Engineer: What is the target, and where does the binder sit on it?

Analyst: It is an NlpE N-terminal domain-containing protein from Algoriphagus, possibly just one domain of it. The site is mainly a face of β-strands and the neighbouring loops. All structures and outcomes here are computed, not measured, with each substitution judged by how a structure predictor rates the interface.

Engineer: The target sequence is MNRICFVAIVFSLFVFGCKDNEDPVLKVTYEVITTGGAMWYGEFDDENEIRVNSFDMNGGLLPSGWKYSFEPKVSPMIVTIHGTADCPTCDEQTQRESSEDLTVNIYINDKLVQTQTNSCRECTVGTIKGMATAWLRIPEEL

The starting design, an 82-residue minibinder, is PRIRVMIQLSDGSSFLVSPSSKDILIDAISGYPEEEYKLLKKIIEEVVDVLEKVDPEEQEEKLEEIAEKYAGGNVTIEIAVA

This is the structural model for those sequences.
């Protein structure tokens, strides 16, 4: 998508002479995907860069495929999504031995810009939870 | 400025460290081998202490000191500032 060619002639005057696409509305989308029937819980930053606990927000675990979209109200901002996979219907043996992938994604204007996937089935005895975090500072350049 | 802290493990796991997540994180790693659990708990507590007790202007420097203290192991501490 092309940047609008911005010629700021005093605002009583028209932006003129350059018909670029309008600047897109900056949209951030978090996405969390789990496998194996797992649900998830975690934390993310909202449009005001306020940390939200997903479990408290939802009154429980969230399903795979969850998305949350917003227009940032703060600049610069760190957008952050963290998730931990959890399978409340698995027995202890299944949960301990299964591979539960968790992917966290960040989209800017519907384009994937960050992805982190973790499936830590072998990292420690008694732990099989996927835990992943993605973050991005917007705007990227200063 | 706002600060975010992430712990990244060599196994690919990563998690945010914050005062509100401290107890949840410590519970989540409670099944780790004893030496790894002790190390991670110590790091989480040190990070949270900085976030809670150190003046905002000094937090980034203190957190960088923690990240250097534990550098070179199976743990990487990343700090983001906005």
């Amino acid at each position: 998508m092309n940047r609008i060619c911005f010629v700021a002639i005093v605002f009583s005057l028209f932006v003129f002479g350059c018909k670029d696409n309008e600047d897109p509305v900056l949209k951030v989308t978090y996405e969390v995907i789990t496998t194996g029937g797992a649900m998830w819980y975690g934390e993310f930053d909202d449009e005001n860069e306020i940390r939200v606990n997903s479990f408290d927000m939802n009154g429980g675990l969230l399903p795979s495929g969850w998305k949350y979209s917003f227009e940032p109200k703060v600049s610069p901002m760190i957008v952050t999504i963290h998730g931990t996979a959890d399978c409340p219907t698995c027995d202890e043996q299944t949960q301990r031995e299964s591979s539960e992938d968790l992917t966290v994604n960040i989209y800017i204007n519907d384009k994937l810009v960050q992805t982190q996937t973790n499936s830590c089935r072998e990292c420690t005895v008694g732990t099989i939870k996927g835990m992943a975090t993605a973050w991005l500072r917007i705007p990227e350049e200063l | 400025p706002r600060i975010r802290v992430m712990i990244q493990l060599s196994d690919g796991s990563s998690f945010l460290v914050s005062p509100s997540s401290k107890d949840i994180l410590i519970d989540a790693i409670s099944g780790y081998p004893e030496e790894e659990y002790k190390l991670l708990k110590k790091i989480i507590e040190e990070v949270v202490d900085v976030l809670e007790k150190v003046d905002p202007e000094e937090q980034e420097e203190k957190l960088e000191e923690i990240a250097e203290k534990y550098a070179g192991g199976n743990v990487t501490i990343e700090i983001a500032v906005a």

What does p.Arg2Lys do, in the binder's opening loop?

Analyst: Predicted binding is reduced. Arg2 forms a salt bridge with target Glu49 and a hydrogen bond to the backbone of target Pro76. Lysine only rests against Glu49, perhaps because its single amine cannot span both partners as arginine's broader tip does. Arg2 stays.

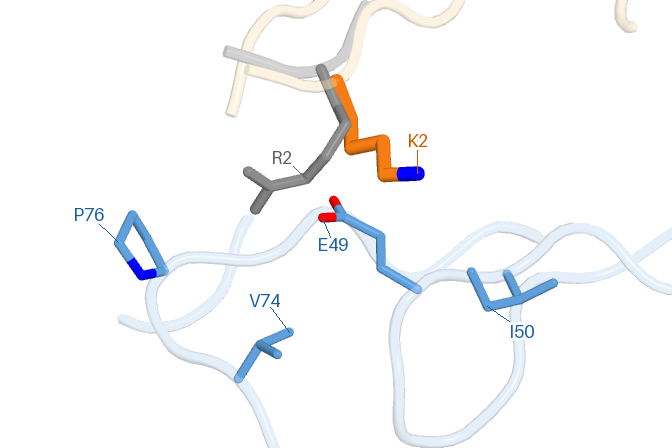
The p.Arg2Lys substitution near target Glu49 and Pro76, with the old side chain gray, the new one orange and target residues blue. These views use one predicted model apiece and draw its polar contacts as dashes; the description keeps to bonds found in a majority of the models.

Engineer: And p.Ala80Val, in the binder's third strand?

Analyst: Predicted affinity falls. Both residues touch target Ile78 and Trp135, but with valine, binder Arg4 and Leu16 lose their packing on Trp135. The branched side chain may crowd its neighbours, and new contacts with target Glu43 and Tyr41 do not appear to compensate. Alanine remains.

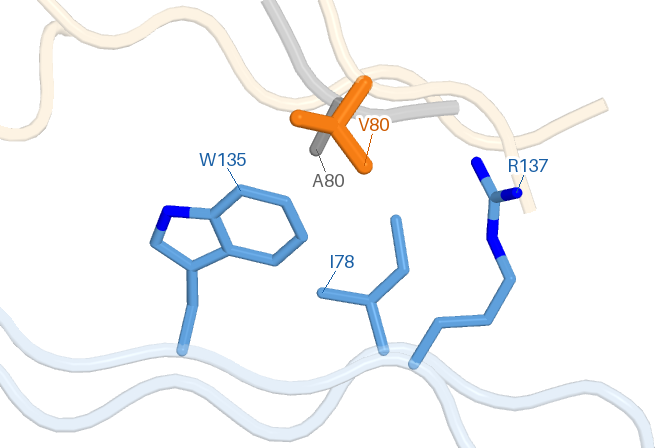
The p.Ala80Val substitution beside target Ile78 and Trp135.

Engineer: What about p.Ser13Phe, in the second strand?

Analyst: That is expected to hurt. Ser13 hydrogen-bonds to target Asn118, whereas phenylalanine merely leans on it. Binder Ser14 also loses backbone hydrogen bonds to target Met131 and Thr133, which suggests the bulky ring disturbs the pairing of the strands. It is not kept.

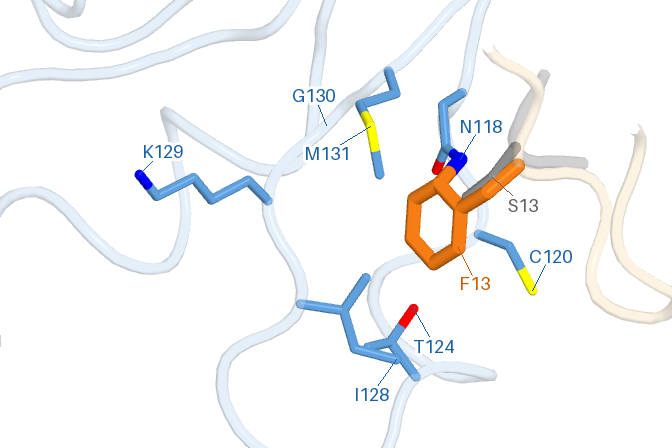
The p.Ser13Phe substitution with target Asn118 and Met131.

Engineer: How does p.Ile24Gln fare, in the first helix?

Analyst: Predicted binding is improved. Ile24 only grazes target Tyr41 and Asn53. Glutamine lies against the tyrosine and hydrogen-bonds to the asparagine, so its reach and amide tip seem to suit this partly polar patch. Binder Tyr32 also settles onto target Ile128. This becomes the best design so far.

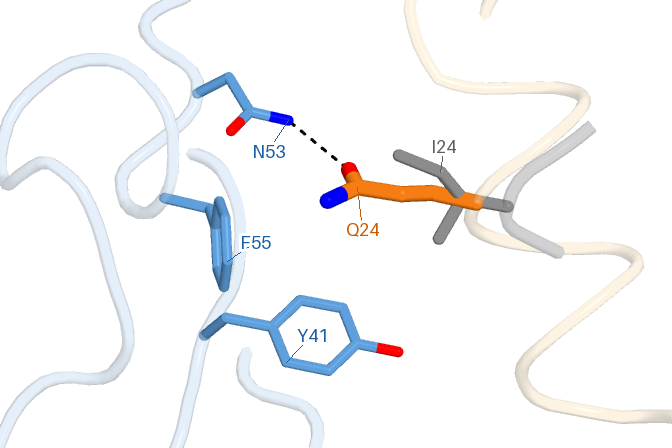
The p.Ile24Gln substitution facing target Tyr41, Asn53 and Phe55.

Engineer: With Gln24 in place, what does p.Phe15Asp do in the second strand?

Analyst: Predicted affinity is much lower. Phe15 packs against target Met131, and its backbone hydrogen-bonds to target Thr133. Aspartate still touches the methionine, but that bond goes, as does the one from binder Ser13 to target Asn118. A charge is probably costly against this nonpolar neighbour, and Phe15 stays.

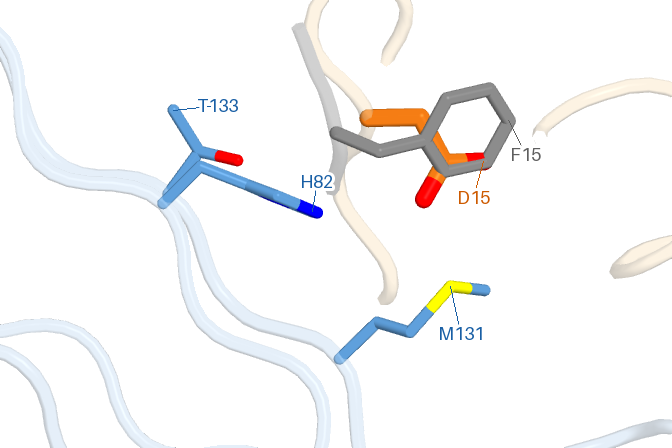
The p.Phe15Asp substitution next to target Met131 and Thr133.

Engineer: And one position along, p.Leu16Phe?

Analyst: Predicted binding is probably reduced. Leu16 sits against target His82, Thr133 and Trp135. Phenylalanine keeps these and reaches target Arg51 and Thr80, but binder Gln24 comes off target Tyr41. The larger ring may shift the binder slightly, so leucine is retained.

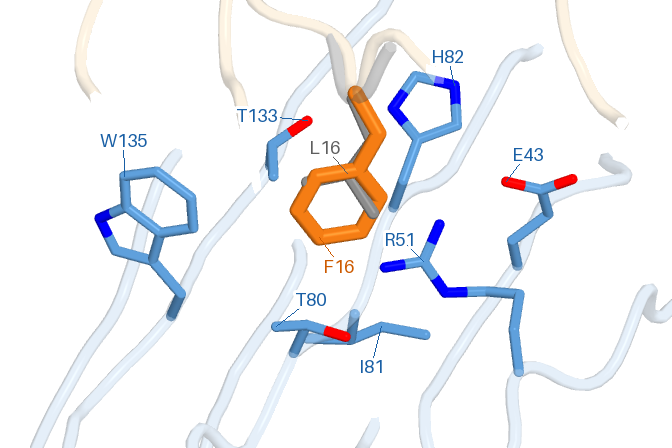
The p.Leu16Phe substitution among target Arg51, Thr80, His82, Thr133 and Trp135.

Engineer: What happens with p.Gly31Arg, in a binder loop?

Analyst: By the model, this design is probably less likely to bind. Gly31 only skims the target loop from Thr124 to Ile128. Arginine lies along Gly126 and Thr127 and hydrogen-bonds to the Gly126 backbone. These gains do not explain the result, though the binder's loop may need glycine's flexibility. Gly31 stays.

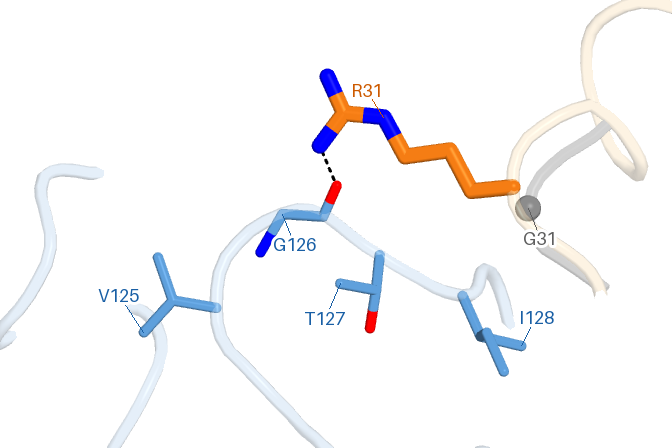
The p.Gly31Arg substitution alongside target Gly126 and Thr127.

Engineer: Back in the second strand, what about p.Leu16Glu?

Analyst: Predicted affinity falls sharply. Glutamate forms a salt bridge with target Arg51 but gives up leucine's packing on His82, Thr133 and Trp135. Binder Arg4 and Met6 also lose packing on Trp135 and Thr133, respectively. An ion pair seems a poor trade for a snug nonpolar fit, and the substitution is dropped.

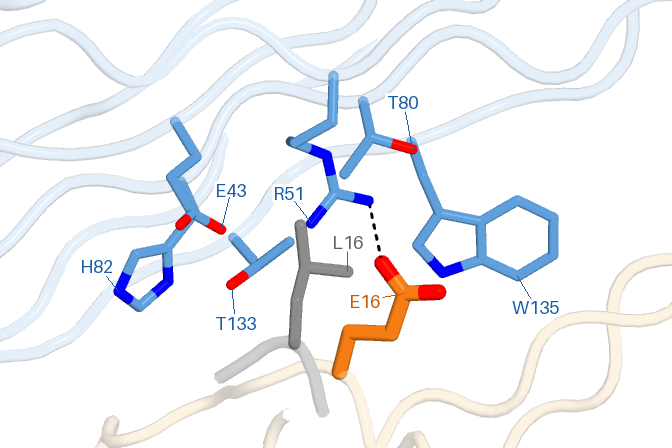
The p.Leu16Glu substitution with target Arg51, His82, Thr133 and Trp135.

Engineer: What does p.Ala82Pro do at the binder's C-terminus?

Analyst: It is expected to help. Proline keeps alanine's contacts with target Met77 and Ile78, and its backbone gains a hydrogen bond to target Arg137. Binder Leu16 also picks up target Thr80. The ring may steady the chain end against this hydrophobic patch. Pro82 joins Gln24 in the best design so far.

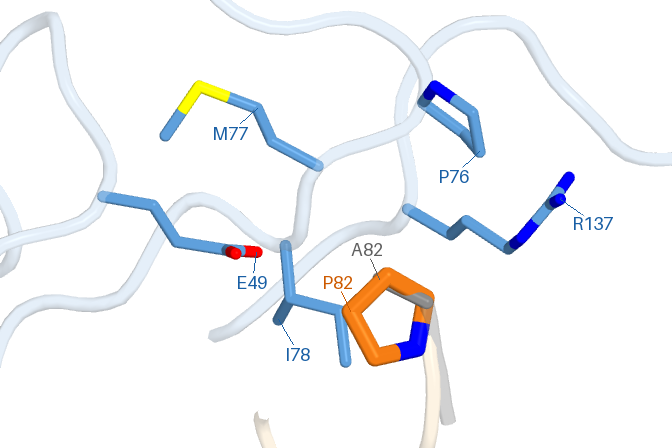
The p.Ala82Pro substitution by target Met77, Ile78 and Arg137.

Engineer: On that background, how does p.Ser13Asn do?

Analyst: Predicted affinity rises. Here Ser13 hydrogen-bonds to target Asn118 and Arg121. Asparagine bonds instead to the backbone of target Lys129 and Met131, still packing on the methionine, which binder Ile29 now touches too. A compact amide can plausibly satisfy backbone groups that phenylalanine could not. The best design so far now includes Asn13.

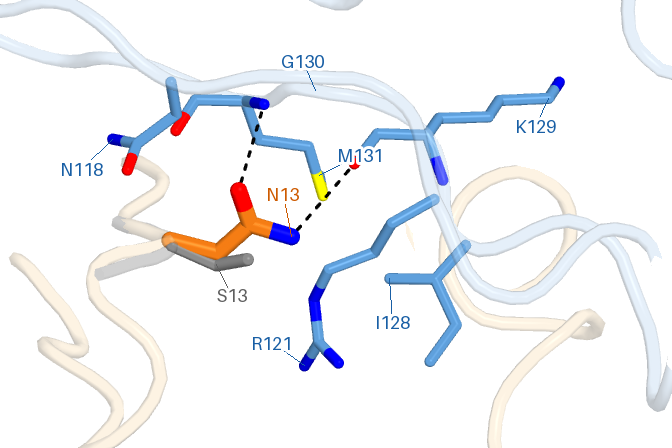
The p.Ser13Asn substitution near target Asn118, Arg121, Lys129 and Met131.

Engineer: What does p.Arg2Lys do in this newer design?

Analyst: Predicted binding is essentially unchanged. Arginine's links to target Glu49 and Pro76 disappear, and lysine finds no stable partner. The contacts do not explain why this matters less than before, though the interface may now depend less on this end. With nothing gained, Arg2 stays.

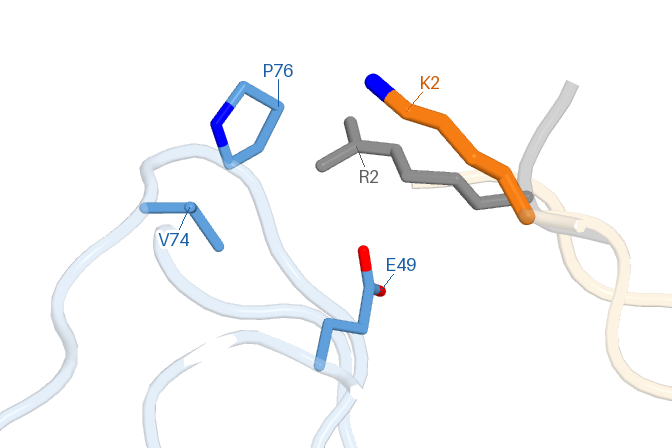
The p.Arg2Lys substitution with target Glu49, Val74 and Pro76.

Engineer: And p.Pro1Gly, at the N-terminus?

Analyst: Predicted affinity is lower. Pro1 has no lasting target contact, and glycine just brushes target Glu49. However, binder Arg2 loses both Glu49 and the Pro76 backbone, while binder Arg4 takes up a salt bridge with Glu49. Proline may help by keeping the terminus ordered, and it is retained.

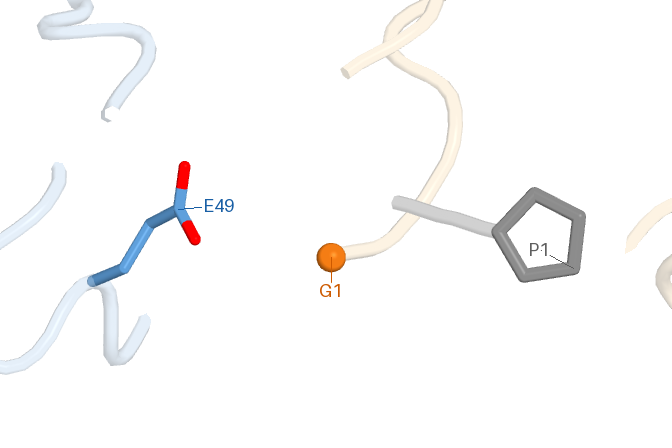
The p.Pro1Gly substitution near target Glu49, with the old binder laid onto the new pose.

Engineer: What about p.Tyr32Ile, in the loop after the first helix?

Analyst: The model makes this design far less likely to bind. Either residue packs against target Ile128, but with isoleucine, binder Asn13 loses its bond to the target Lys129 backbone and binder Ile29 leaves target Met131. The aromatic ring may brace this whole corner of the interface. Tyr32 stays.

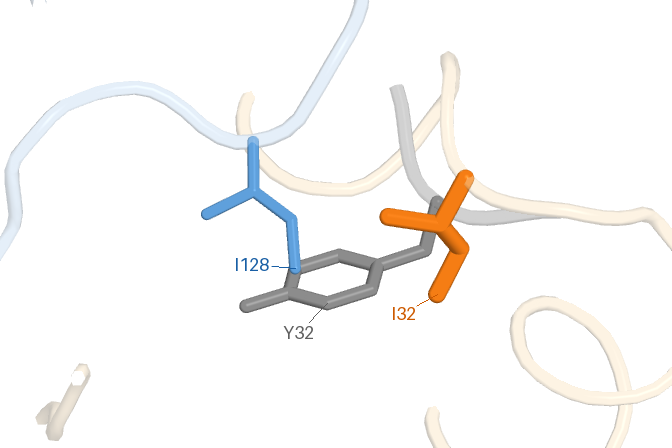
The p.Tyr32Ile substitution against target Ile128.

Engineer: How does p.Ala80Trp fare in the third strand?

Analyst: Predicted binding is reduced. Alanine here touches target Trp135, and tryptophan adds target Ile78. Yet, as with valine, binder Arg4 and Leu16 lose their hold on Trp135. Both results suggest that a small residue leaves room for its neighbours to pack, so Ala80 is kept.

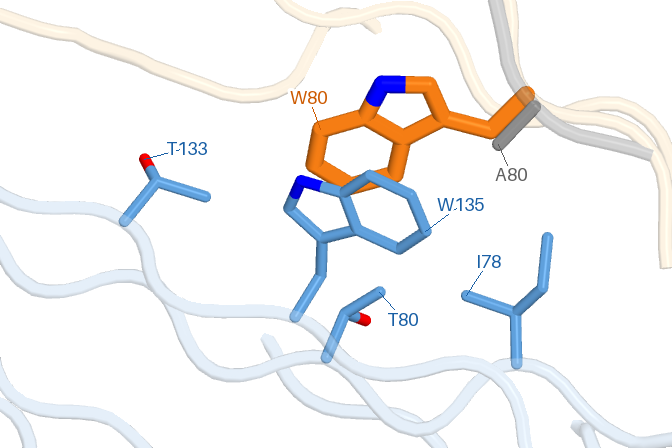
The p.Ala80Trp substitution beside target Ile78 and Trp135.

Engineer: And p.Asp11Asn, in the loop before the second strand?

Analyst: Predicted affinity falls. Asp11 forms a salt bridge with target Arg121, while asparagine keeps only the packing. Binder Arg2 also loses packing on target Glu49. Since the two side chains are nearly the same shape, the missing charge is the likely cause. Aspartate remains.

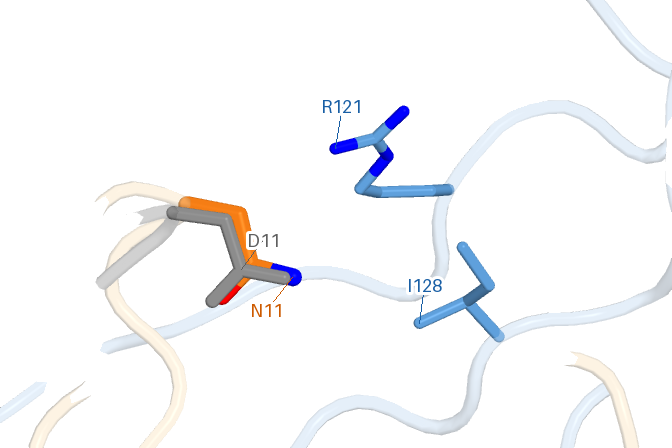
The p.Asp11Asn substitution with target Arg121 and Ile128.

Engineer: What does p.Phe15Val do?

Analyst: Predicted affinity stays about level. Valine still packs against target Met131, although the backbone bond to target Thr133 goes. Nearby contacts shuffle: binder Leu16 trades target Glu43 for Arg51 and Thr80, and binder Ser20 bonds to Glu43. A smaller hydrophobic residue appears sufficient but offers no advantage, so Phe15 stays.

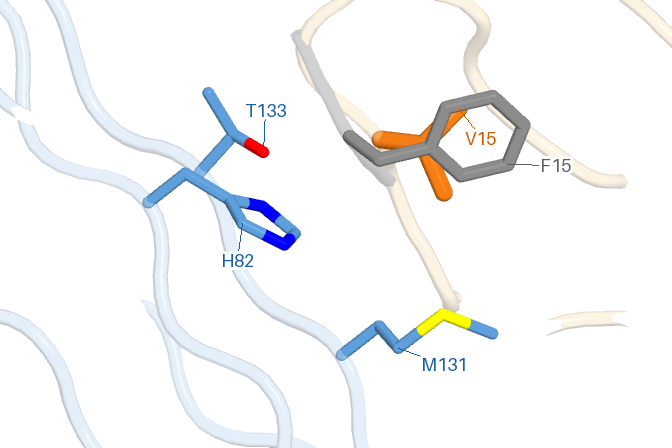
The p.Phe15Val substitution next to target His82, Met131 and Thr133.

Engineer: And p.Phe15Tyr?

Analyst: This one is expected to hurt. Tyrosine also touches target Met131 and lacks the bond to Thr133, and binder Ile29 loses its contact with Met131. Valine lacks that bond without penalty, so the better explanation may be polarity, which tyrosine's hydroxyl and aspartate's charge both introduce. Phenylalanine is retained.

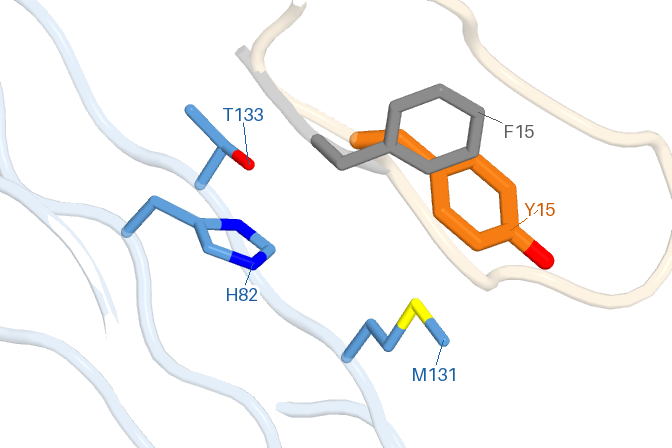
The p.Phe15Tyr substitution by target His82, Met131 and Thr133.

Engineer: Which design is best overall?

Analyst: The one carrying p.Ile24Gln, p.Ala82Pro and p.Ser13Asn. Its predicted binding is greatly improved over the start, and the model is confident in the interface.

Its sequence is PRIRVMIQLSDGNSFLVSPSSKDQLIDAISGYPEEEYKLLKKIIEEVVDVLEKVDPEEQEEKLEEIAEKYAGGNVTIEIAVP

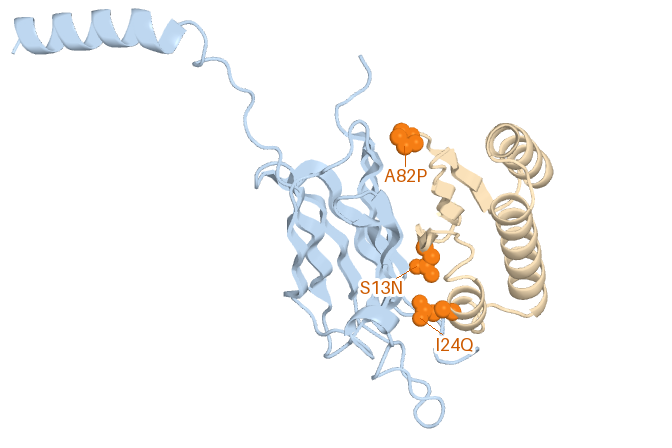
The whole final complex, with the target pale blue, the binder pale orange and the side chains that differ from the start as orange spheres.

Engineer: So what does this target want from a binder?

Analyst: The predictions favor a binder strand that pairs with the target around Met131 and Thr133, through the backbone of Ser14. Along that strand, they favor a small amide at position 13, a nonpolar residue at 15 and leucine at 16. Binder Arg4, Met6, Leu16 and Glu78 gather on target Trp135, with a small alanine at 80 apparently leaving them room.

Around that core, they favor binder Gln24 against target Tyr41 and Asn53, the Tyr32 ring on Ile128, Pro82 on Met77 and Ile78, and a negative charge at 11 facing Arg121. Pro1 and probably Gly31 are worth keeping, while arginine's advantage at position 2 depends on the background.

They disfavor acidic residues at 15 or 16, a hydroxyl on the ring at 15, and extra bulk at 80 or an aromatic ring at 13 and probably 16. A new contact often fails to improve predicted binding when neighbouring residues lose theirs.